Editing a minibinder against a HEAT repeat protein

The target is a HEAT repeat domain-containing protein from Candidatus Rokubacteria bacterium, possibly a single domain of it.

Target sequence: MGAITTGSMATSTLAGFGDAALDRVLEVFNSGENIARHSACGVLSEMLDEKNAAKVSNPVSRRKIKDALIRAAGDQSRFLRLGGIEGLAKLGDRDVIPLIRNLATSDPAKQVRDAADEALKKLR

Starting binder: EEEIFDFFTEEERKDYDTFVRLILALVIFIELYKSIKDPERKKELKKQIPRLFRLVIRAAKKILRRRR

In silico complex, binder last:
């Protein structure tokens, strides 16, 4: 979690558009440079926050977000893996527990292992 | 592997993260403005885009100032 900044306010507003912005955010996540992909991942995760969840409640939209977060959790960039773990914990689908457990035990980065441990507590 | 954030100090990371988030929002808001038909949503985007542009400029100046 970062401090509240003008950047965080902008991406929070973007997350608040929900379904209207989803495909564009996914486009950046799928094809952008890693720094932009990390920011897009944060937007996807924030769309799952309680205040925004109704705006992406469509099952297709939630599946798109879940699939992107799973891809982030397997990314070569540890920052994307951290973002994916955080978002999957917010999503709350228990079927990702085996994925998160594997990250907790086997990820080469301690930061990712610790984040996965925290996510498991939230999902159980 | 190479992480872009590994090349920056903590303070630099925060400034670049802010800048990237503002650019992301600006680009997507412009695209939404072109595609959305709802007059109320379109009016809101019309208000937000110039504000966002000014924030992008401010964030860029902060990064450049750090390199002086």
């Amino acid at each position: 979690m970062g401090a509240i900044t003008t950047g965080s306010m902008a991406t929070s507003t973007l997350a608040g558009f929900g379904d209207a912005a989803l495909d564009r955010v996914l486009e950046v996540f799928n094809s952008g440079e890693n720094i932009a992909r990390h920011s897009a991942c944060g937007v996807l995760s924030e769309m799952l926050d309680e205040k925004n969840a109704a705006k992406v409640s469509n099952p297709v939209s939630r599946r798109k977000i879940k699939d992107a977060l799973i891809r982030a959790a397997g990314d070569q960039s540890r920052f994307l893996r951290l973002g994916g773990i955080e978002g999957l914990a917010k999503l709350g689908d228990r079927d990702v527990i085996p994925l998160i457990r594997n990250l907790a035990t086997s990820d080469p980065a301690k930061q990712v292992r610790d984040a996965a441990d925290e996510a498991l507590k939230k999902l159980r | 592997e190479e992480e872009i954030f590994d090349f920056f100090t903590e303070e630099e990371r925060k400034d670049y993260d802010t800048f990237v988030r503002l650019i992301l929002a600006l680009v997507i808001f412009i695209e939404l403005y072109k595609s959305i038909k709802d007059p109320e949503r379109k009016k809101e985007l019309k208000k937000q885009i110039p504000r966002l542009f000014r924030l992008v400029i401010r964030a860029a100046k902060k990064i450049l100032r750090r390199r002086r």

Every structure and effect described here is a computed prediction, and no binding was measured.

The first mutant of the binder is Leu22Phe + Leu32Thr + Leu45Tyr. The starting design has no reliable pose, so these helical leucines have no known partners. Does predicted binding survive the edits intact?

Result: No, it weakens. The pose stays uncertain, leaving no contacts to explain why.

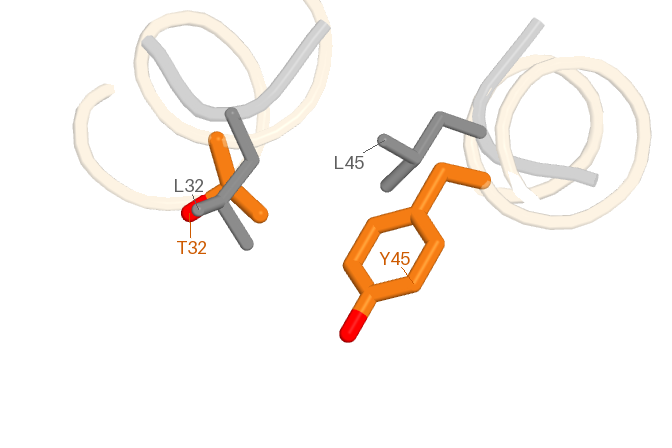
Leu32Thr and Leu45Tyr, with the old binder laid onto the new pose and no target residue within range; close-ups show old side chains in gray, new ones in orange and target residues in blue. Throughout, dashed lines are the polar contacts of just the one model drawn; the discussion ignores those that don't recur across predictions.

Leu45Ala shortens that same leucine in the binder's third helix. Does it lose or gain predicted affinity against the starting design?

Result: It loses predicted affinity, again without a dependable pose. Perhaps leucine's bulk is useful here.

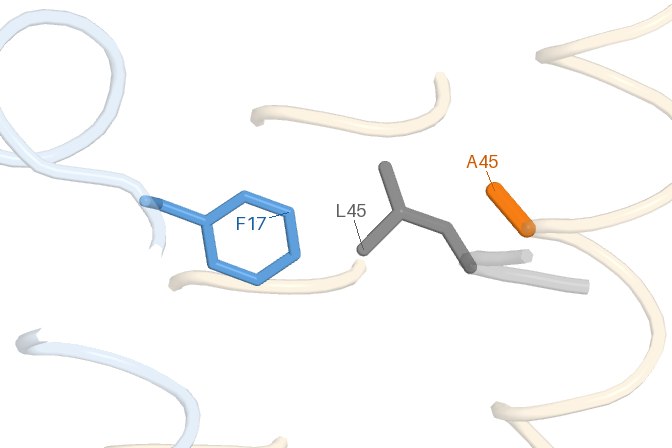
Leu45Ala with the target's Phe17.

Val20Ala trims a second-helix residue, also without known partners. Should we expect it to keep, gain or lose binding?

Result: It is likely to gain binding, and becomes the best design so far. A credible pose appears, with Ala20 against the target's Ile35. The smaller, helix-friendly alanine may let the surfaces settle together.

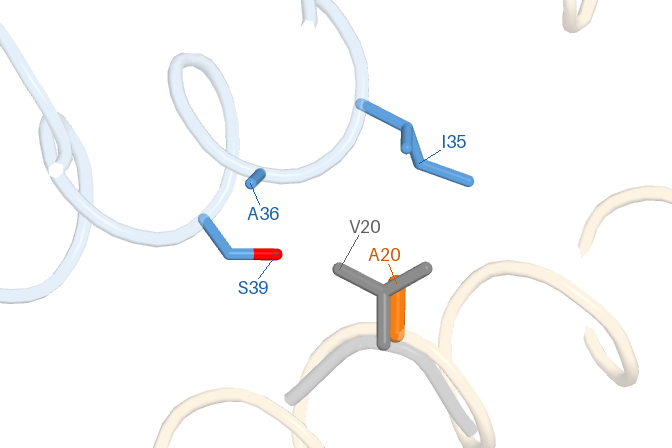
Val20Ala with the target's Ile35, Ala36 and Ser39.

Asp17Val removes a second-helix charge that has no lasting contact with the target. Does the modelled binder become less sticky?

Result: Yes, less sticky in the model, and the pose becomes unreliable. Contacts offer no explanation.

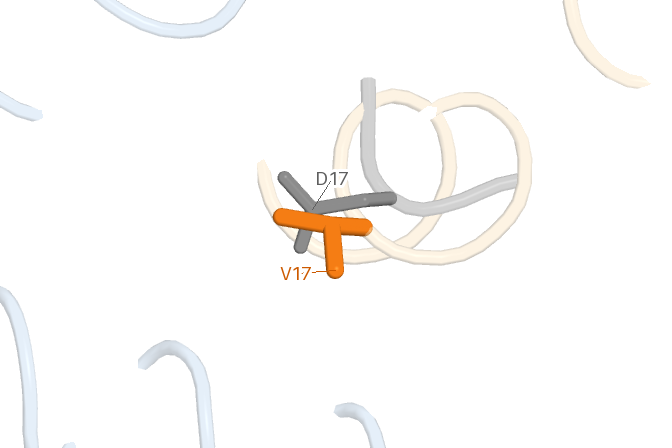
Asp17Val, with no target residue within range.

Asp17Val + Arg21His also replaces a second-helix arginine that lies against the target's Gly7 and Thr11 and hydrogen-bonds to the latter. Does the pair reduce predicted affinity?

Result: Yes, it reduces predicted affinity, and no trustworthy pose emerges. Asp17Val already does this alone, so histidine cannot be singled out.

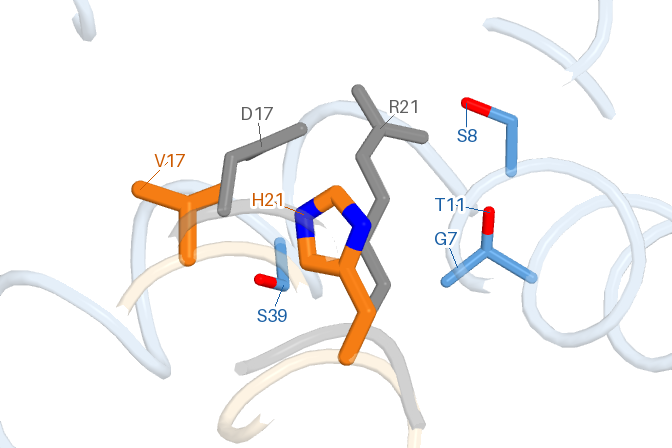
Arg21His and Asp17Val with the target's Gly7, Ser8, Thr11 and Ser39.

Arg21His + Glu44Ala replaces the same arginine and a third-helix glutamate that grazes the target's Phe17. Is it predicted to bind more tightly than the best design so far?

Result: No, less tightly in the prediction. With the pose uncertain, either edit could be responsible.

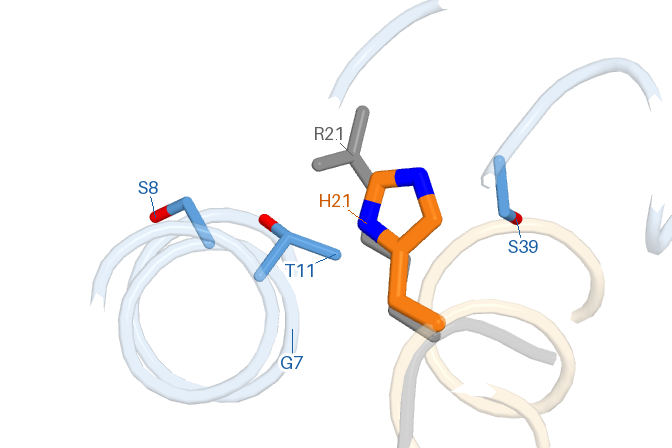
Arg21His with the target's Gly7, Ser8, Thr11 and Ser39.

In Asp17Val + Val27Thr + Leu52Phe, neither second-helix residue has a steady partner, while Leu52, in the third helix, brushes the target's Ala10. Does predicted binding come through intact?

Result: Yes, predicted binding improves, and all three edits carry forward. Phe52 rests on the target's Met9, Ala10 and Thr13, Val17 skims its Ile35 and Ser39, and Thr27 stays unengaged. The binder's Phe5 and Thr18 gain contacts, although Arg21 loses its hydrogen bond. The ring's wider reach may help, but no edit is isolated. Notice that Asp17Val, unfavorable alone, is acceptable in this company.

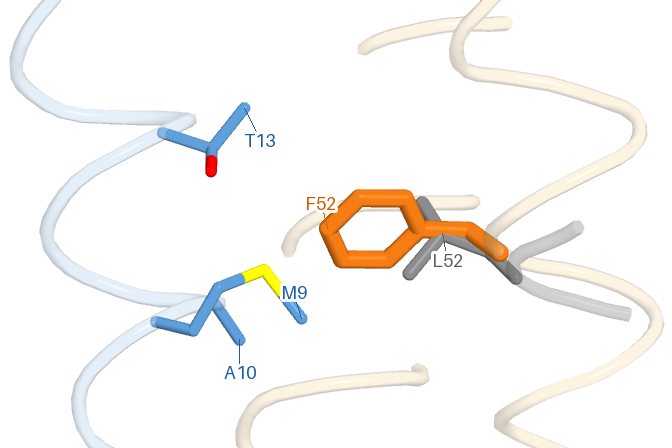
Leu52Phe with the target's Met9, Ala10 and Thr13.

Consider Asp6Arg + Arg21Ser + Arg41Glu, one edit in each helix. Asp6 forms a salt bridge with the target's Arg78, Arg21 covers its Gly7 and Thr11, and Arg41 lies on its Phe17, hydrogen-bonding to the backbone. Is affinity predicted to fall or rise?

Result: It is predicted to fall, so the edits are dropped. Ser21 hydrogen-bonds to the target's Ser39 and Glu41 pairs with its Lys55, but Arg6 finds no partner. Replacing a salt bridge with like charges, and uncovering the target's Phe17, may outweigh the new bonds.

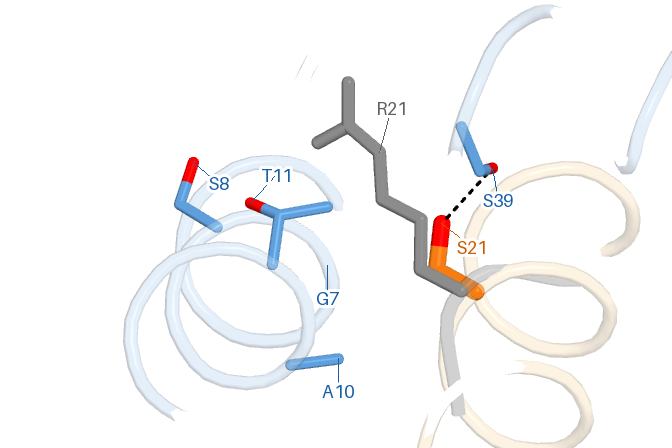
Arg21Ser with the target's Gly7, Ser8, Ala10, Thr11 and Ser39.

Phe8Leu + Lys14Gln alters a loop residue and a second-helix residue, neither in steady contact with the target. Would you expect binding to hold, grow or fade?

Result: It is expected to grow, and both edits stay. Neither new residue engages the target, but the binder's Glu2 gains a salt bridge and a backbone hydrogen bond with the target's Arg78. The effect seems indirect, perhaps a repositioning of the first helix.

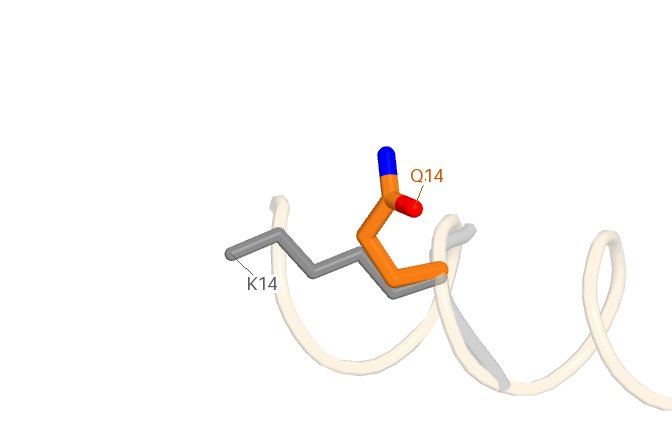
Lys14Gln, with no target residue within range.

Thr18Ala shrinks a second-helix residue that sits against the target's Thr6 and Gly7. Does the binder become less sticky in the model?

Result: Yes, it is modelled as less sticky. Ala18 touches the target's Ala3 instead. Threonine probably fills this spot better.

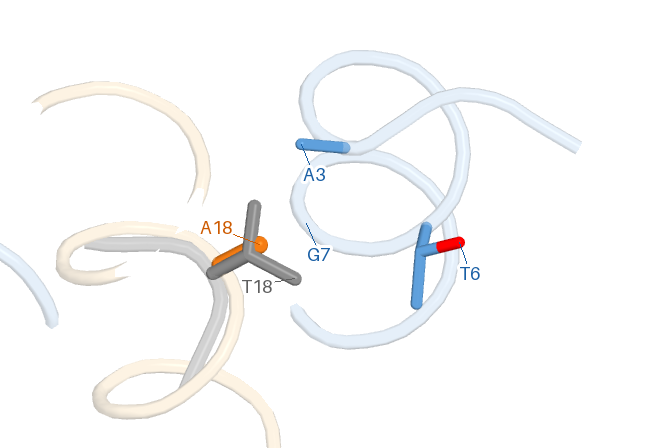
Thr18Ala with the target's Ala3, Thr6 and Gly7.

Glu11Asp + Ala20Ser + Ile28Ser edits the second helix. Glu11 has no steady partner, Ala20 meets the target's Ile35, and Ile28 nestles among its Leu14, Arg24 and Val25. Does this lower computed affinity?

Result: Yes, computed affinity drops. Asp11 stays free, while Ser20 adds hydrogen bonds to the target's Ser39 and Ile35 backbone. Ser28 bonds to the target's Arg24 but lets go of its Val25, and the binder's Glu2 loses its salt bridge. Polar bonds may be poor compensation for hydrophobic packing here.

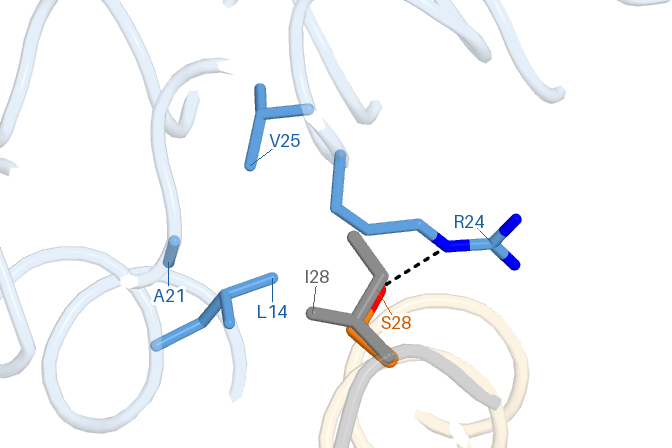
Ile28Ser with the target's Leu14, Ala21, Arg24 and Val25.

Asp15Asn neutralizes a second-helix residue with no lasting target contact. Is the predicted grip tighter than that of the best design so far?

Result: No, it is predicted to be looser. Asn15 also stays unengaged. The binder's Arg21 picks up the target's Thr11 while Ala25 leaves the target's Leu14, shifts that do not clearly explain the loss.

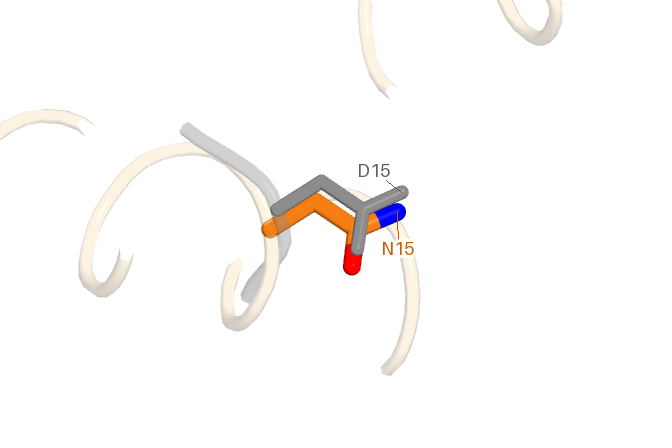
Asp15Asn, with no target residue within range.

Now take Glu2Asp + Arg51Lys + Phe52Val. Glu2, in the first helix, engages the target's Ser77, Arg78 and Phe79. Arg51 and Phe52, in the third, touch its Met9, with Phe52 also covering Ala10 and Thr13. Does predicted binding survive?

Result: Yes, predicted binding improves, and these edits are kept. Asp2 retains the hydrogen bonds but not the salt bridge, while Lys51 and Val52 disengage. The binder's Arg21, Leu22 and Ala25 gain the target's Thr11, Gly7 and Ala10, respectively, as other second-helix contacts lapse. That helix may seat better, and the ring at 52 is evidently dispensable.

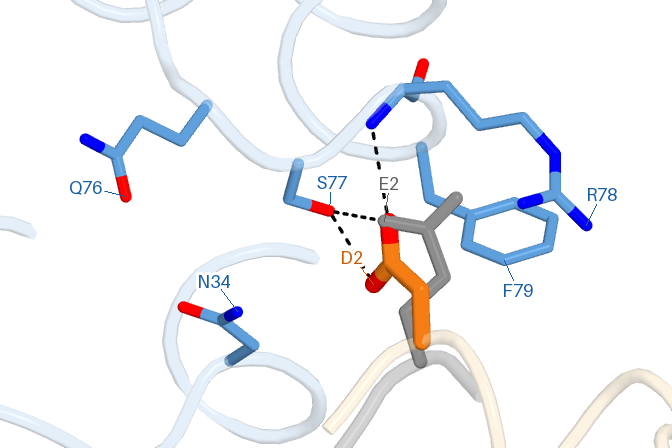
Glu2Asp with the target's Asn34, Gln76, Ser77, Arg78 and Phe79.

In Arg21His + Ile28Ser + Val52Phe, Arg21 starts against the target's Gly7 and Thr11, Ile28 against its Leu14, Arg24 and Val25, and Val52 without a partner. Does the mutant lose or gain predicted affinity?

Result: It loses predicted affinity. His21 adds a hydrogen bond to the target's Ser39, and Phe52 returns to its Ala10 and Thr13. Ser28 again bonds to the target's Arg24 and abandons its Val25. Both mutants carrying Ile28Ser fare worse, making it a suspect, though it is never tested alone.

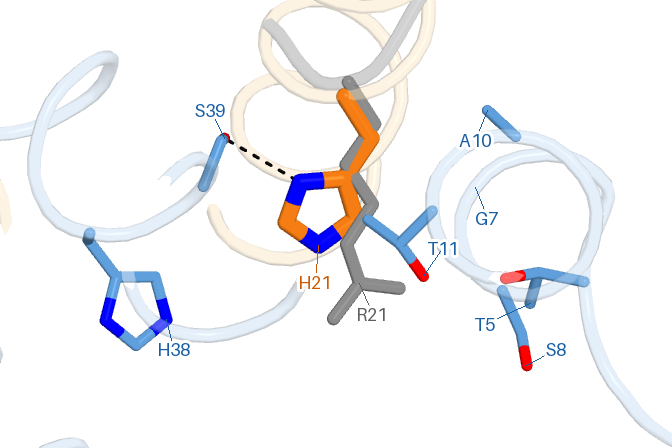
Arg21His with the target's Thr5, Gly7, Ser8, Ala10, Thr11, His38 and Ser39.

Leu24Ala + Phe29Ile + Leu32Met changes one face of the second helix. Leu24 contacts the target's Leu14, Val28, Ser39 and Ala40, Phe29 its Thr13, Leu14 and Phe17, and Leu32 its Phe17 and Ala21. Is binding likely to be kept, gained or lost?

Result: A large loss is predicted, and the pose is no longer reliable. These residues probably form the interface's hydrophobic core, though their individual shares cannot be separated.

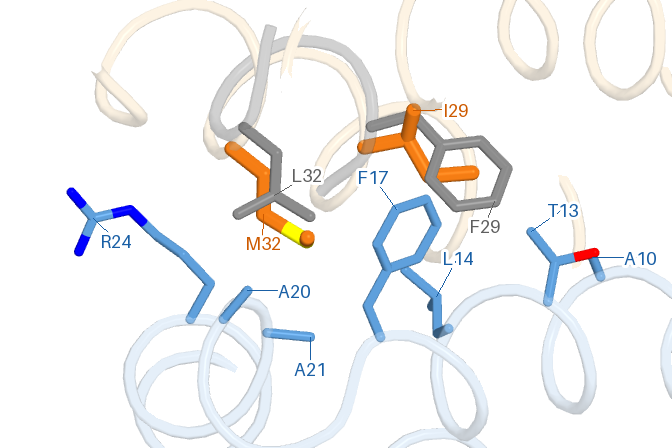
Leu32Met and Phe29Ile with the target's Ala10, Thr13, Leu14, Phe17, Ala20, Ala21 and Arg24.

Arg21His + Leu55Tyr replaces the arginine over the target's Gly7 and Thr11 and a third-helix leucine touching its Thr6. Does the modelled binder become less sticky?

Result: No, it is modelled as stickier, and both edits are kept. His21 holds arginine's contacts and hydrogen-bonds to the target's Ser39. Tyr55 stays on the target's Thr6, which the binder's Leu22 now joins. Histidine's compact, polar ring may suit this patch, but it also appears in weaker mutants, so its companions seem to matter.

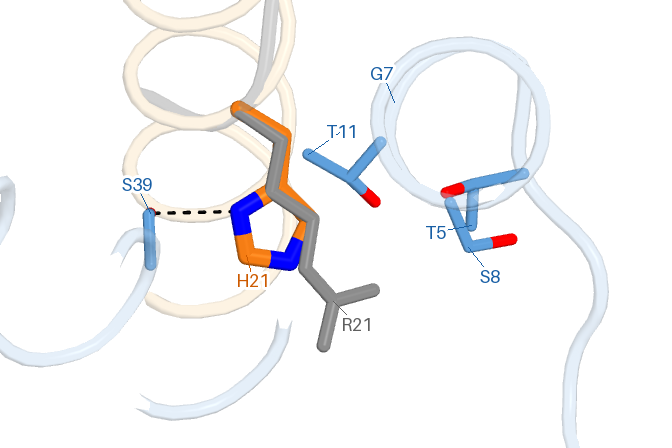
Arg21His with the target's Thr5, Gly7, Ser8, Thr11 and Ser39.

This mutant is the best overall, with a confident pose and far better predicted binding than the start.

Final binder: EDEIFDFLTEEERQDYVTFAHLILALTIFIELYKSIKDPERKKELKKQIPKVFRYVIRAAKKILRRRR

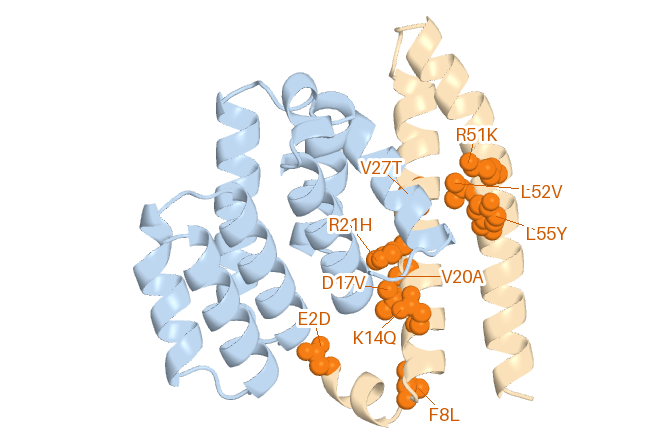
The final complex, with the target pale blue, the binder pale orange and side chains that differ from the start as orange spheres.

What does this target want? The predictions favor a hydrophobic second-helix face on the binder, with Leu24, Ile28, Phe29 and Leu32 covering the target's helical surface around Leu14, Phe17 and Val25. The binder's Ile36, Arg41 and Leu45 also enclose that Phe17. They favor a small alanine at binder position 20 against the target's Ile35, and threonine over alanine at 18. His21 and Tyr55 work as a pair near the target's Thr6, Gly7 and Ser39. In the first helix, the favored design has Asp2 hydrogen-bonding to the target's Ser77 and Arg78, Asp6 pairing with that arginine, and Phe5 on the target's Ile35 and Phe79.

The predictions argue against shrinking the core, trading its packing for serine hydrogen bonds, or reversing the charges at binder positions 6 and 41 together. They also favor keeping Asp15, a reminder that a residue can matter without touching the target.